The target is a Barstar family protein from Actinomycetota, possibly a single domain of it.

Target sequence: MSAGTPPGAPRPPDLTAPAPRGWESVHFAERAPDAEALGAAGVRVAALDAAAIGSKQELMAALSEALEFPDYFGGNWDALDECLRDLGSWHEQRGHAVVIEHGEELWRREPELAGMLVRSWIDAGAAWAEKGVPFHLVFVR

Starting binder: MRKLTEEEKEEIKKEIIEIIKALDKYKNDEEKREKLKDKLAKELGKAYKEDPKAFLEIMIEVEEELR

Modelled complex:
Amino acid sequence: MSAGTPPGAPRPPDLTAPAPRGWESVHFAERAPDAEALGAAGVRVAALDAAAIGSKQELMAALSEALEFPDYFGGNWDALDECLRDLGSWHEQRGHAVVIEHGEELWRREPELAGMLVRSWIDAGAAWAEKGVPFHLVFVR
Amino acid sequence: MRKLTEEEKEEIKKEIIEIIKALDKYKNDEEKREKLKDKLAKELGKAYKEDPKAFLEIMIEVEEELR
Repeated sequence: MSAGTPPGAPRPPDLTAPAPRGWESVHFAERAPDAEALGAAGVRVAALDAAAIGSKQELMAALSEALEFPDYFGGNWDALDECLRDLGSWHEQRGHAVVIEHGEELWRREPELAGMLVRSWIDAGAAWAEKGVPFHLVFVR
Repeated sequence: MRKLTEEEKEEIKKEIIEIIKALDKYKNDEEKREKLKDKLAKELGKAYKEDPKAFLEIMIEVEEELR
């Protein structure tokens, strides 16, 4: 019970906890999480700016760059799902978080892309949680 | 763009919780899981797009009820 948190106030997401049911991997926040604190806890934070994303191809390119996907990444949803589950081949991190800055712009302009991204993280978050690894997606306002 | 009523917020919250519980129930049924994930994404998109502040409140309540 937190004396400093008013009743009903939004709580910041706990990005250091695994998401065993998958849906716990997707968050909506007013402000970007503290990447330095998360890094100290072993959670790698990668940020993208949704204001620069207006197509599936641009989203896939941004994700590929932020998460350092292999050159053979096909830029499709099935390929994304495979790459999200195999980040260990690129990094020895205890956890991962992707932060989508200006997230309401993505939901407003490209709701189908935003929705597919949620679907991808639900699956990936649950898979990583079986290994005790936090795996999160944060849409920042 | 209009704000959600309290009744609309409650309906969205209940729908999201129902979908999430169904995802757990049908974890071994790929076809149902895909439909439920699509339905969840659509419900999140509608709520977020119409009133992002209400969406944050809804998701806090969803998390509290599912703990």

Every structure and binding outcome here is a computed prediction, and nothing has been measured.

Problem: What does K37H/G45L, in the binder's second helix, do to the starting design?

Solution: It gives a much poorer predicted binder with no reliable placement on the target, so the starting design remains the parent. There, K37 forms a salt bridge with target D123 and rests against R119, while G45 just grazes target W107. Histidine may lose the bridge and leucine may crowd the interface, but their effects cannot be separated.

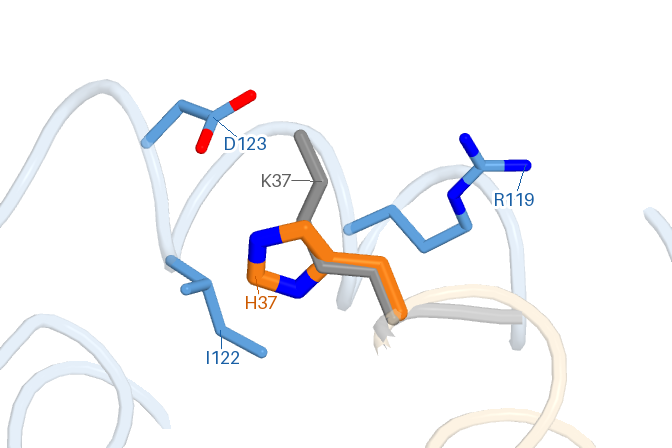
K37H overlaid on the parent's pose, with the old side chain gray, the new one orange and target R119, I122 and D123 blue. In every panel, a dashed line is a polar contact in that particular model; some don't hold up in repeat predictions, and the text doesn't count them.

Problem: How does the binder fare with Y48E/E63R?

Solution: This is a far poorer predicted binder, again without a trustworthy pose, and it is dropped. In the parent, Y48 lies against target F28, E104 and W107, whereas E63, in the third helix, has no consistent partner. Replacing the ring with a negative charge near E104 is a plausible cause, though E63R may contribute.

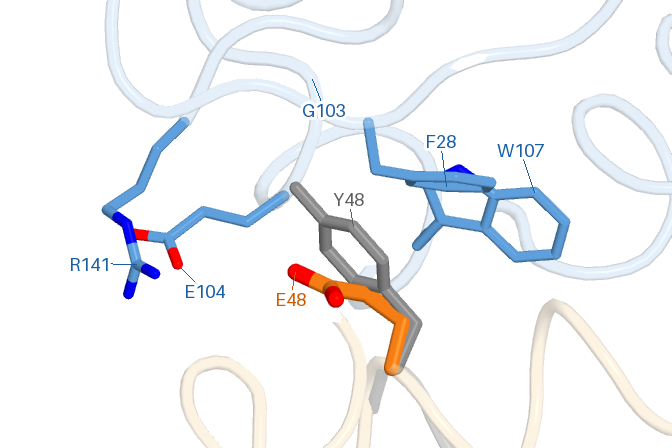
Y48E overlaid on the parent's pose, near target F28, E104 and W107.

Problem: What happens with L56F, in the third helix?

Solution: L56F makes a much better predicted binder and becomes the parent. The leucine touches target F28 and E30. The phenylalanine keeps F28 and reaches G103, E104, W107, F139, V140 and R141, where a target helix meets the strands. Its broad, flat ring probably fills a hollow that leucine cannot. Nearby, binder I60 gains contact with F28, while Y48 leaves E104.

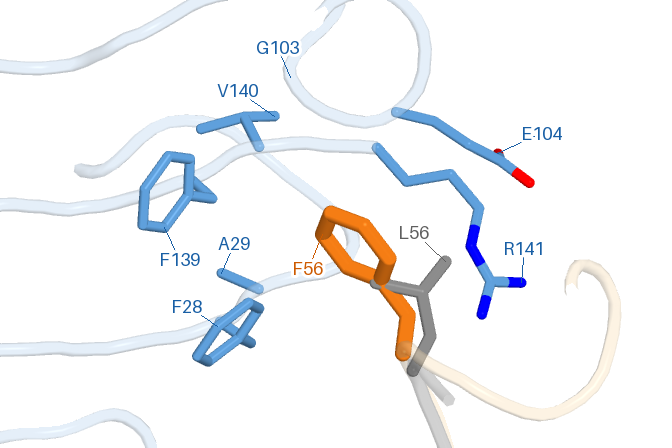
L56F, with the old binder overlaid on the new pose, among target F28, E104, F139, V140 and R141.

Problem: Where does K49A/F56Q take the design?

Solution: To a far poorer predicted binder, so the parent stays. Q56 only brushes target F28, E30 and R141, and A49, in the second helix, loses the lysine's packing on target P111. A polar amide seems a weak substitute for the ring, although the shortened lysine could share the blame.

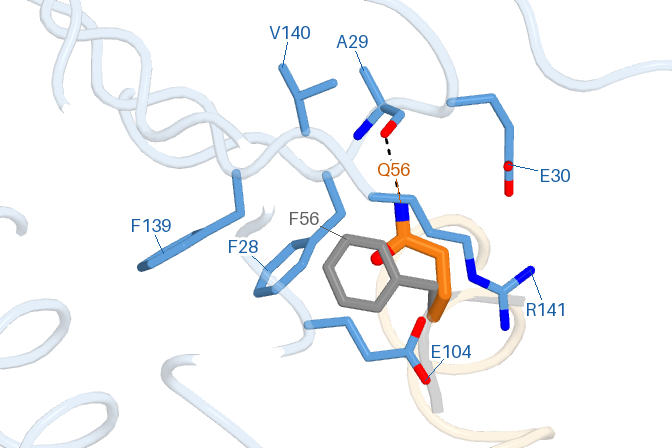
F56Q beside target F28, E30 and R141.

Problem: What is the effect of Y48W/E63H?

Solution: The variant is a poorer predicted binder and is set aside. Y48 now sits on target W107 and R108. Tryptophan adds E104, P111 and a hydrogen bond to the W107 backbone. Meanwhile, H63 touches target W23 but gives up the hydrogen bond and packing that E63 has with target H27 in this parent. That loss may outweigh the gains, or the larger ring may fit less comfortably.

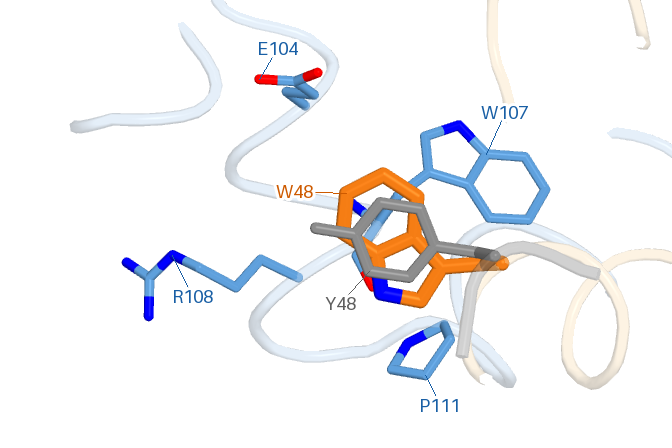
Y48W against target E104, W107, R108 and P111.

Problem: What follows from D38Q/F56L?

Solution: A much poorer predicted binder results, with no dependable pose, and the parent is kept. The edits remove both the ring at 56 and a salt bridge from the second helix's D38 to target R119. Since the starting design finds a pose with L56, neutralizing D38 probably carries a cost of its own.

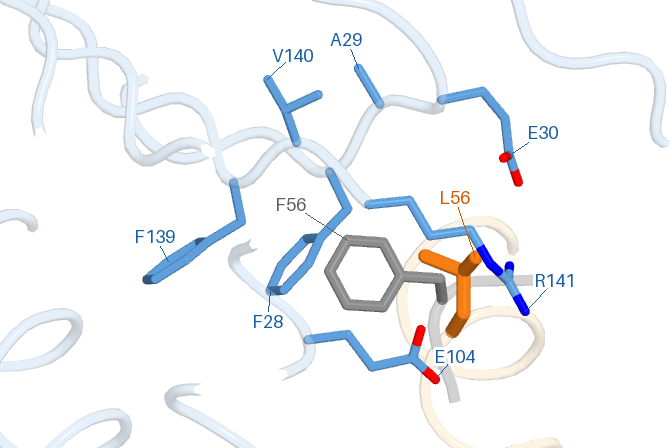
F56L near target F28, E104, F139 and R141.

Problem: How does I60F/E64L play out in the third helix?

Solution: It yields a far poorer predicted binder and is discarded. I60 touches target P10, F28 and E30, while phenylalanine trades P10 for A29. L64 rests on P10 but cannot make the glutamate's hydrogen bond to the target R11 backbone, and binder R67 also stops packing on R11. The hold on this target loop appears to suffer, through either edit or both.

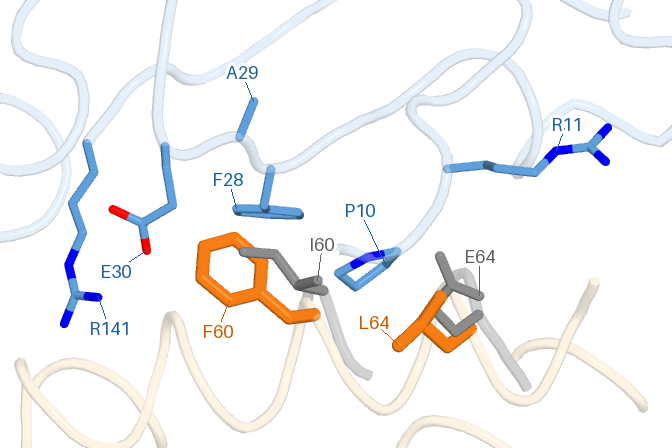
I60F/E64L with target P10, R11, F28, A29 and E30.

Problem: What comes of F56T/R67Y?

Solution: The pair makes a poorer predicted binder, leaving the parent in place. T56 hydrogen-bonds to target E104 and touches R141, but abandons the rest of the hollow. At the binder's tail, Y67 merely skims target H27, whereas R67 packs on target R11 and hydrogen-bonds to its backbone despite their like charges. Binder K49, I60 and E64 also lose contacts. The new hydrogen bond apparently cannot cover these losses.

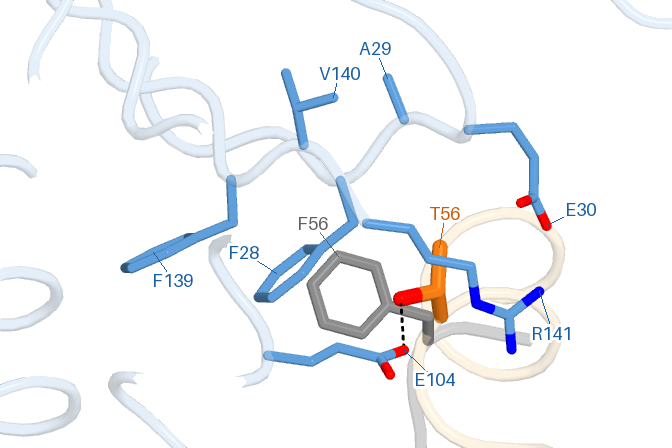
F56T near target F28, E104 and R141.

Problem: What does M59V do in the third helix?

Solution: On its own, it produces a much poorer predicted binder and is rejected. Both side chains pack on target F28, so the contacts do not explain the drop. Valine is shorter, branches close to the backbone and favors helices less, which could disturb the fit or the binder's fold.

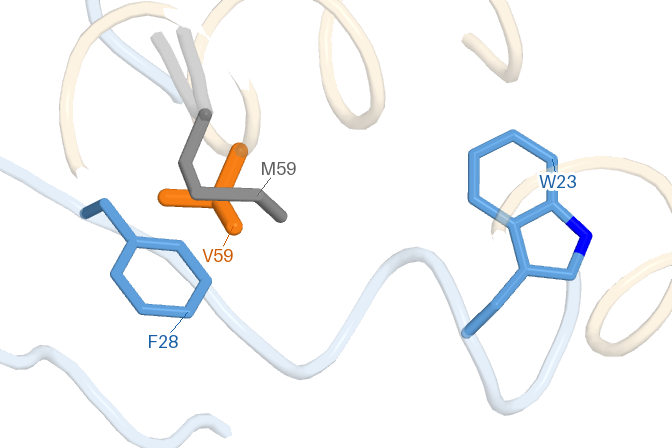
M59V near target W23 and F28.

Problem: What about the charge reversal K53E, also in the third helix?

Solution: The variant is about as good a predicted binder as the parent, which is retained. Lysine and glutamate alike only graze target R141, so this position is probably too peripheral for its charge to matter much.

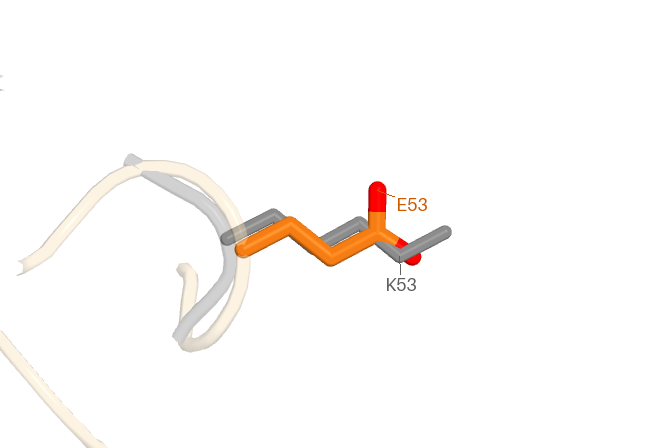
K53E, with no target residue close enough to be drawn.

Problem: How does I12V/K37L change things?

Solution: This is a better predicted binder, and both edits are carried forward. Position 12, in the first helix, has no lasting target contact either way. L37 gives up the salt bridge to target D123 but still packs on R119 and D123, and adds nonpolar I122. Binder A41 gains target M116, while E34 loses both its bridge to R119 and its unfavorable closeness to D123. Better hydrophobic packing is a likely explanation, though I12V could help within the fold.

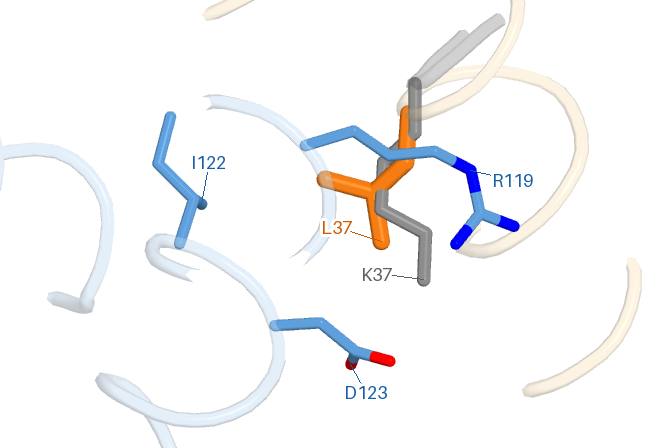
K37L against target R119, I122 and D123.

Problem: What does R2K/G45A bring?

Solution: It brings a better predicted binder, which takes over as the parent. Position 2, near the binder's N-terminus, stays clear of the target. G45 hardly reaches target W107 and P111, but alanine settles against P111 and E112. Its methyl group plausibly fills a small gap and steadies the helix, although the edit is not tested alone.

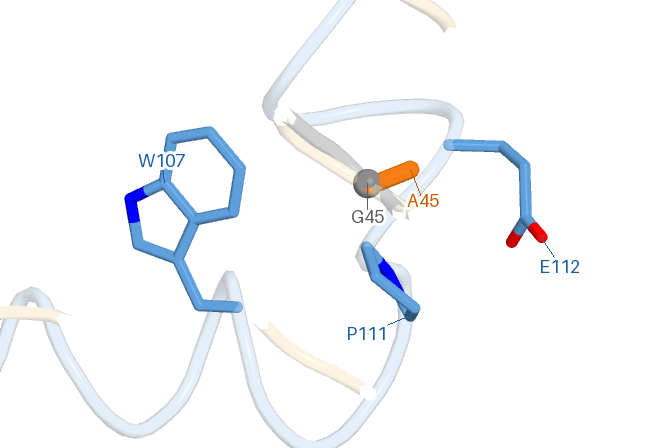
G45A beside target W107, P111 and E112.

Problem: How does the second helix respond to L37W/A45E?

Solution: The outcome is a far poorer predicted binder, so L37 and A45 stay. W37 keeps target R119 and I122 but loses D123. E45 keeps P111 but loses E112, whose negative charge may repel it. Between them, binder A41 loses target G115 and M116, suggesting that the larger side chains lift the helix. Binder I60 gains target A29, but D24 stops packing on target R21.

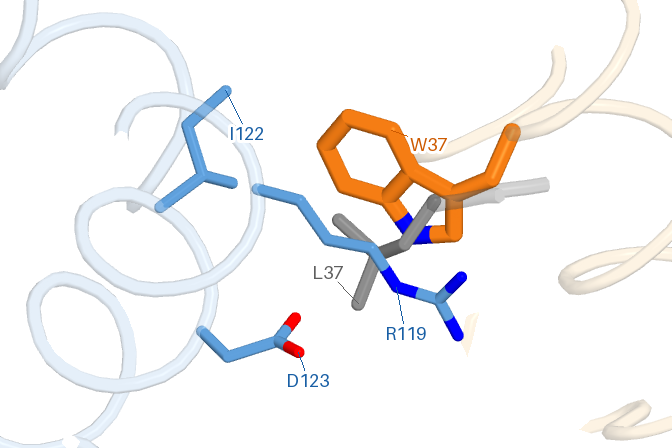
L37W beside target R119, I122 and D123.

Problem: What happens with E34W/F55M?

Solution: It is a poorer predicted binder and goes no further. In the second helix, W34 covers target R119 and D123, where glutamate scarcely meets R119. In the third, M55 loses the phenylalanine's packing on target F28 and W107. Binder Y48 shifts from R108 to F28, P52 picks up R108, and A41 and L44 lose target M116 and V118. Removing a central aromatic ring may cost more than the tryptophan adds.

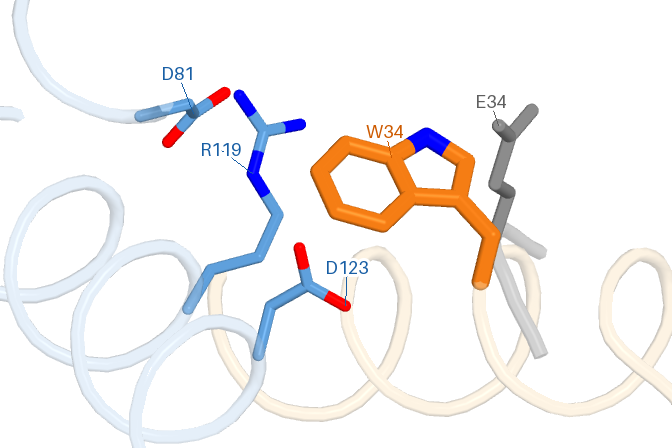
E34W near target D81, R119 and D123.

Problem: Where does D24A/Y48M leave the design?

Solution: Neither a better nor a poorer predicted binder emerges, and the parent stands. In the first helix, A24 loses the aspartate's salt bridge and packing with target R21. M48 keeps the tyrosine's contacts with target W107 and R108 and adds P111, while binder A41 loses target M116. Either both edits are tolerated or their effects cancel.

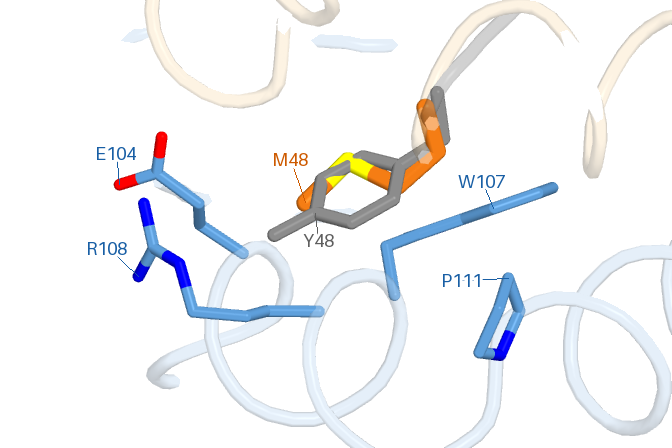
Y48M against target W107, R108 and P111.

Problem: What is the result of L37I/F56I?

Solution: The design becomes a much poorer predicted binder, and neither edit is kept. I56 retains only target F28 and R141. I37 keeps target R119 but exchanges I122 and D123 for M116, and binder A41, L44 and A45 each lose contact along the same target helix. Isoleucine is hydrophobic like both residues it replaces, so shape is the likely trouble at one or both sites.

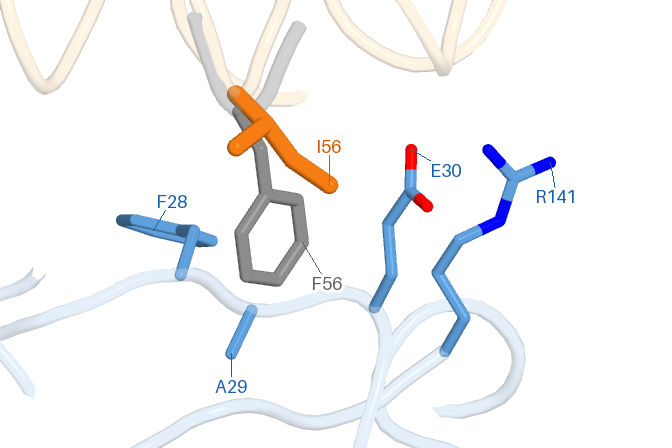
F56I, with the old binder overlaid on the new pose, near target F28 and R141.

The best design overall carries R2K/I12V/K37L/G45A/L56F. It is a much better predicted binder than the start, with a confidently modelled interface.

Final binder: MKKLTEEEKEEVKKEIIEIIKALDKYKNDEEKREKLLDKLAKELAKAYKEDPKAFFEIMIEVEEELR

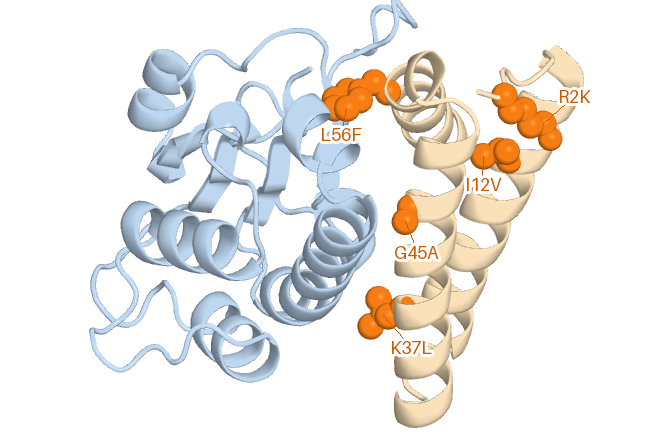
The final complex, with the target pale blue, the binder pale orange and the side chains that differ from the start as orange spheres.

Above all, the predictions favor phenylalanine at binder position 56, set among target F28, W107, F139 and their neighbors. Designs with leucine, isoleucine, glutamine or threonine there all fare worse. Around it, they favor F55, M59 and I60 against target F28, and valine at 59 is best avoided.

Along the target helix running from P111 to D123, the predictions favor a close, largely nonpolar fit: leucine at binder position 37, alanines at 41 and 45, and L44 against V118. Variants with histidine, tryptophan or isoleucine at 37, or leucine or glutamate at 45, lose ground, though always alongside another edit. Position 48 appears to suit tyrosine or methionine against target W107 and R108, while the variants with glutamate or tryptophan fall behind.

At the edges, the predictions favor keeping binder D38 paired with target R119, K49 with P111 and E112, E63 with H27, and E64 and R67 near the R11 backbone, although none is tested in isolation. Binder D24 and K53 look more forgiving. Extra bulk is no dependable gain here, and the favored side chains are those that fit without displacing their neighbors.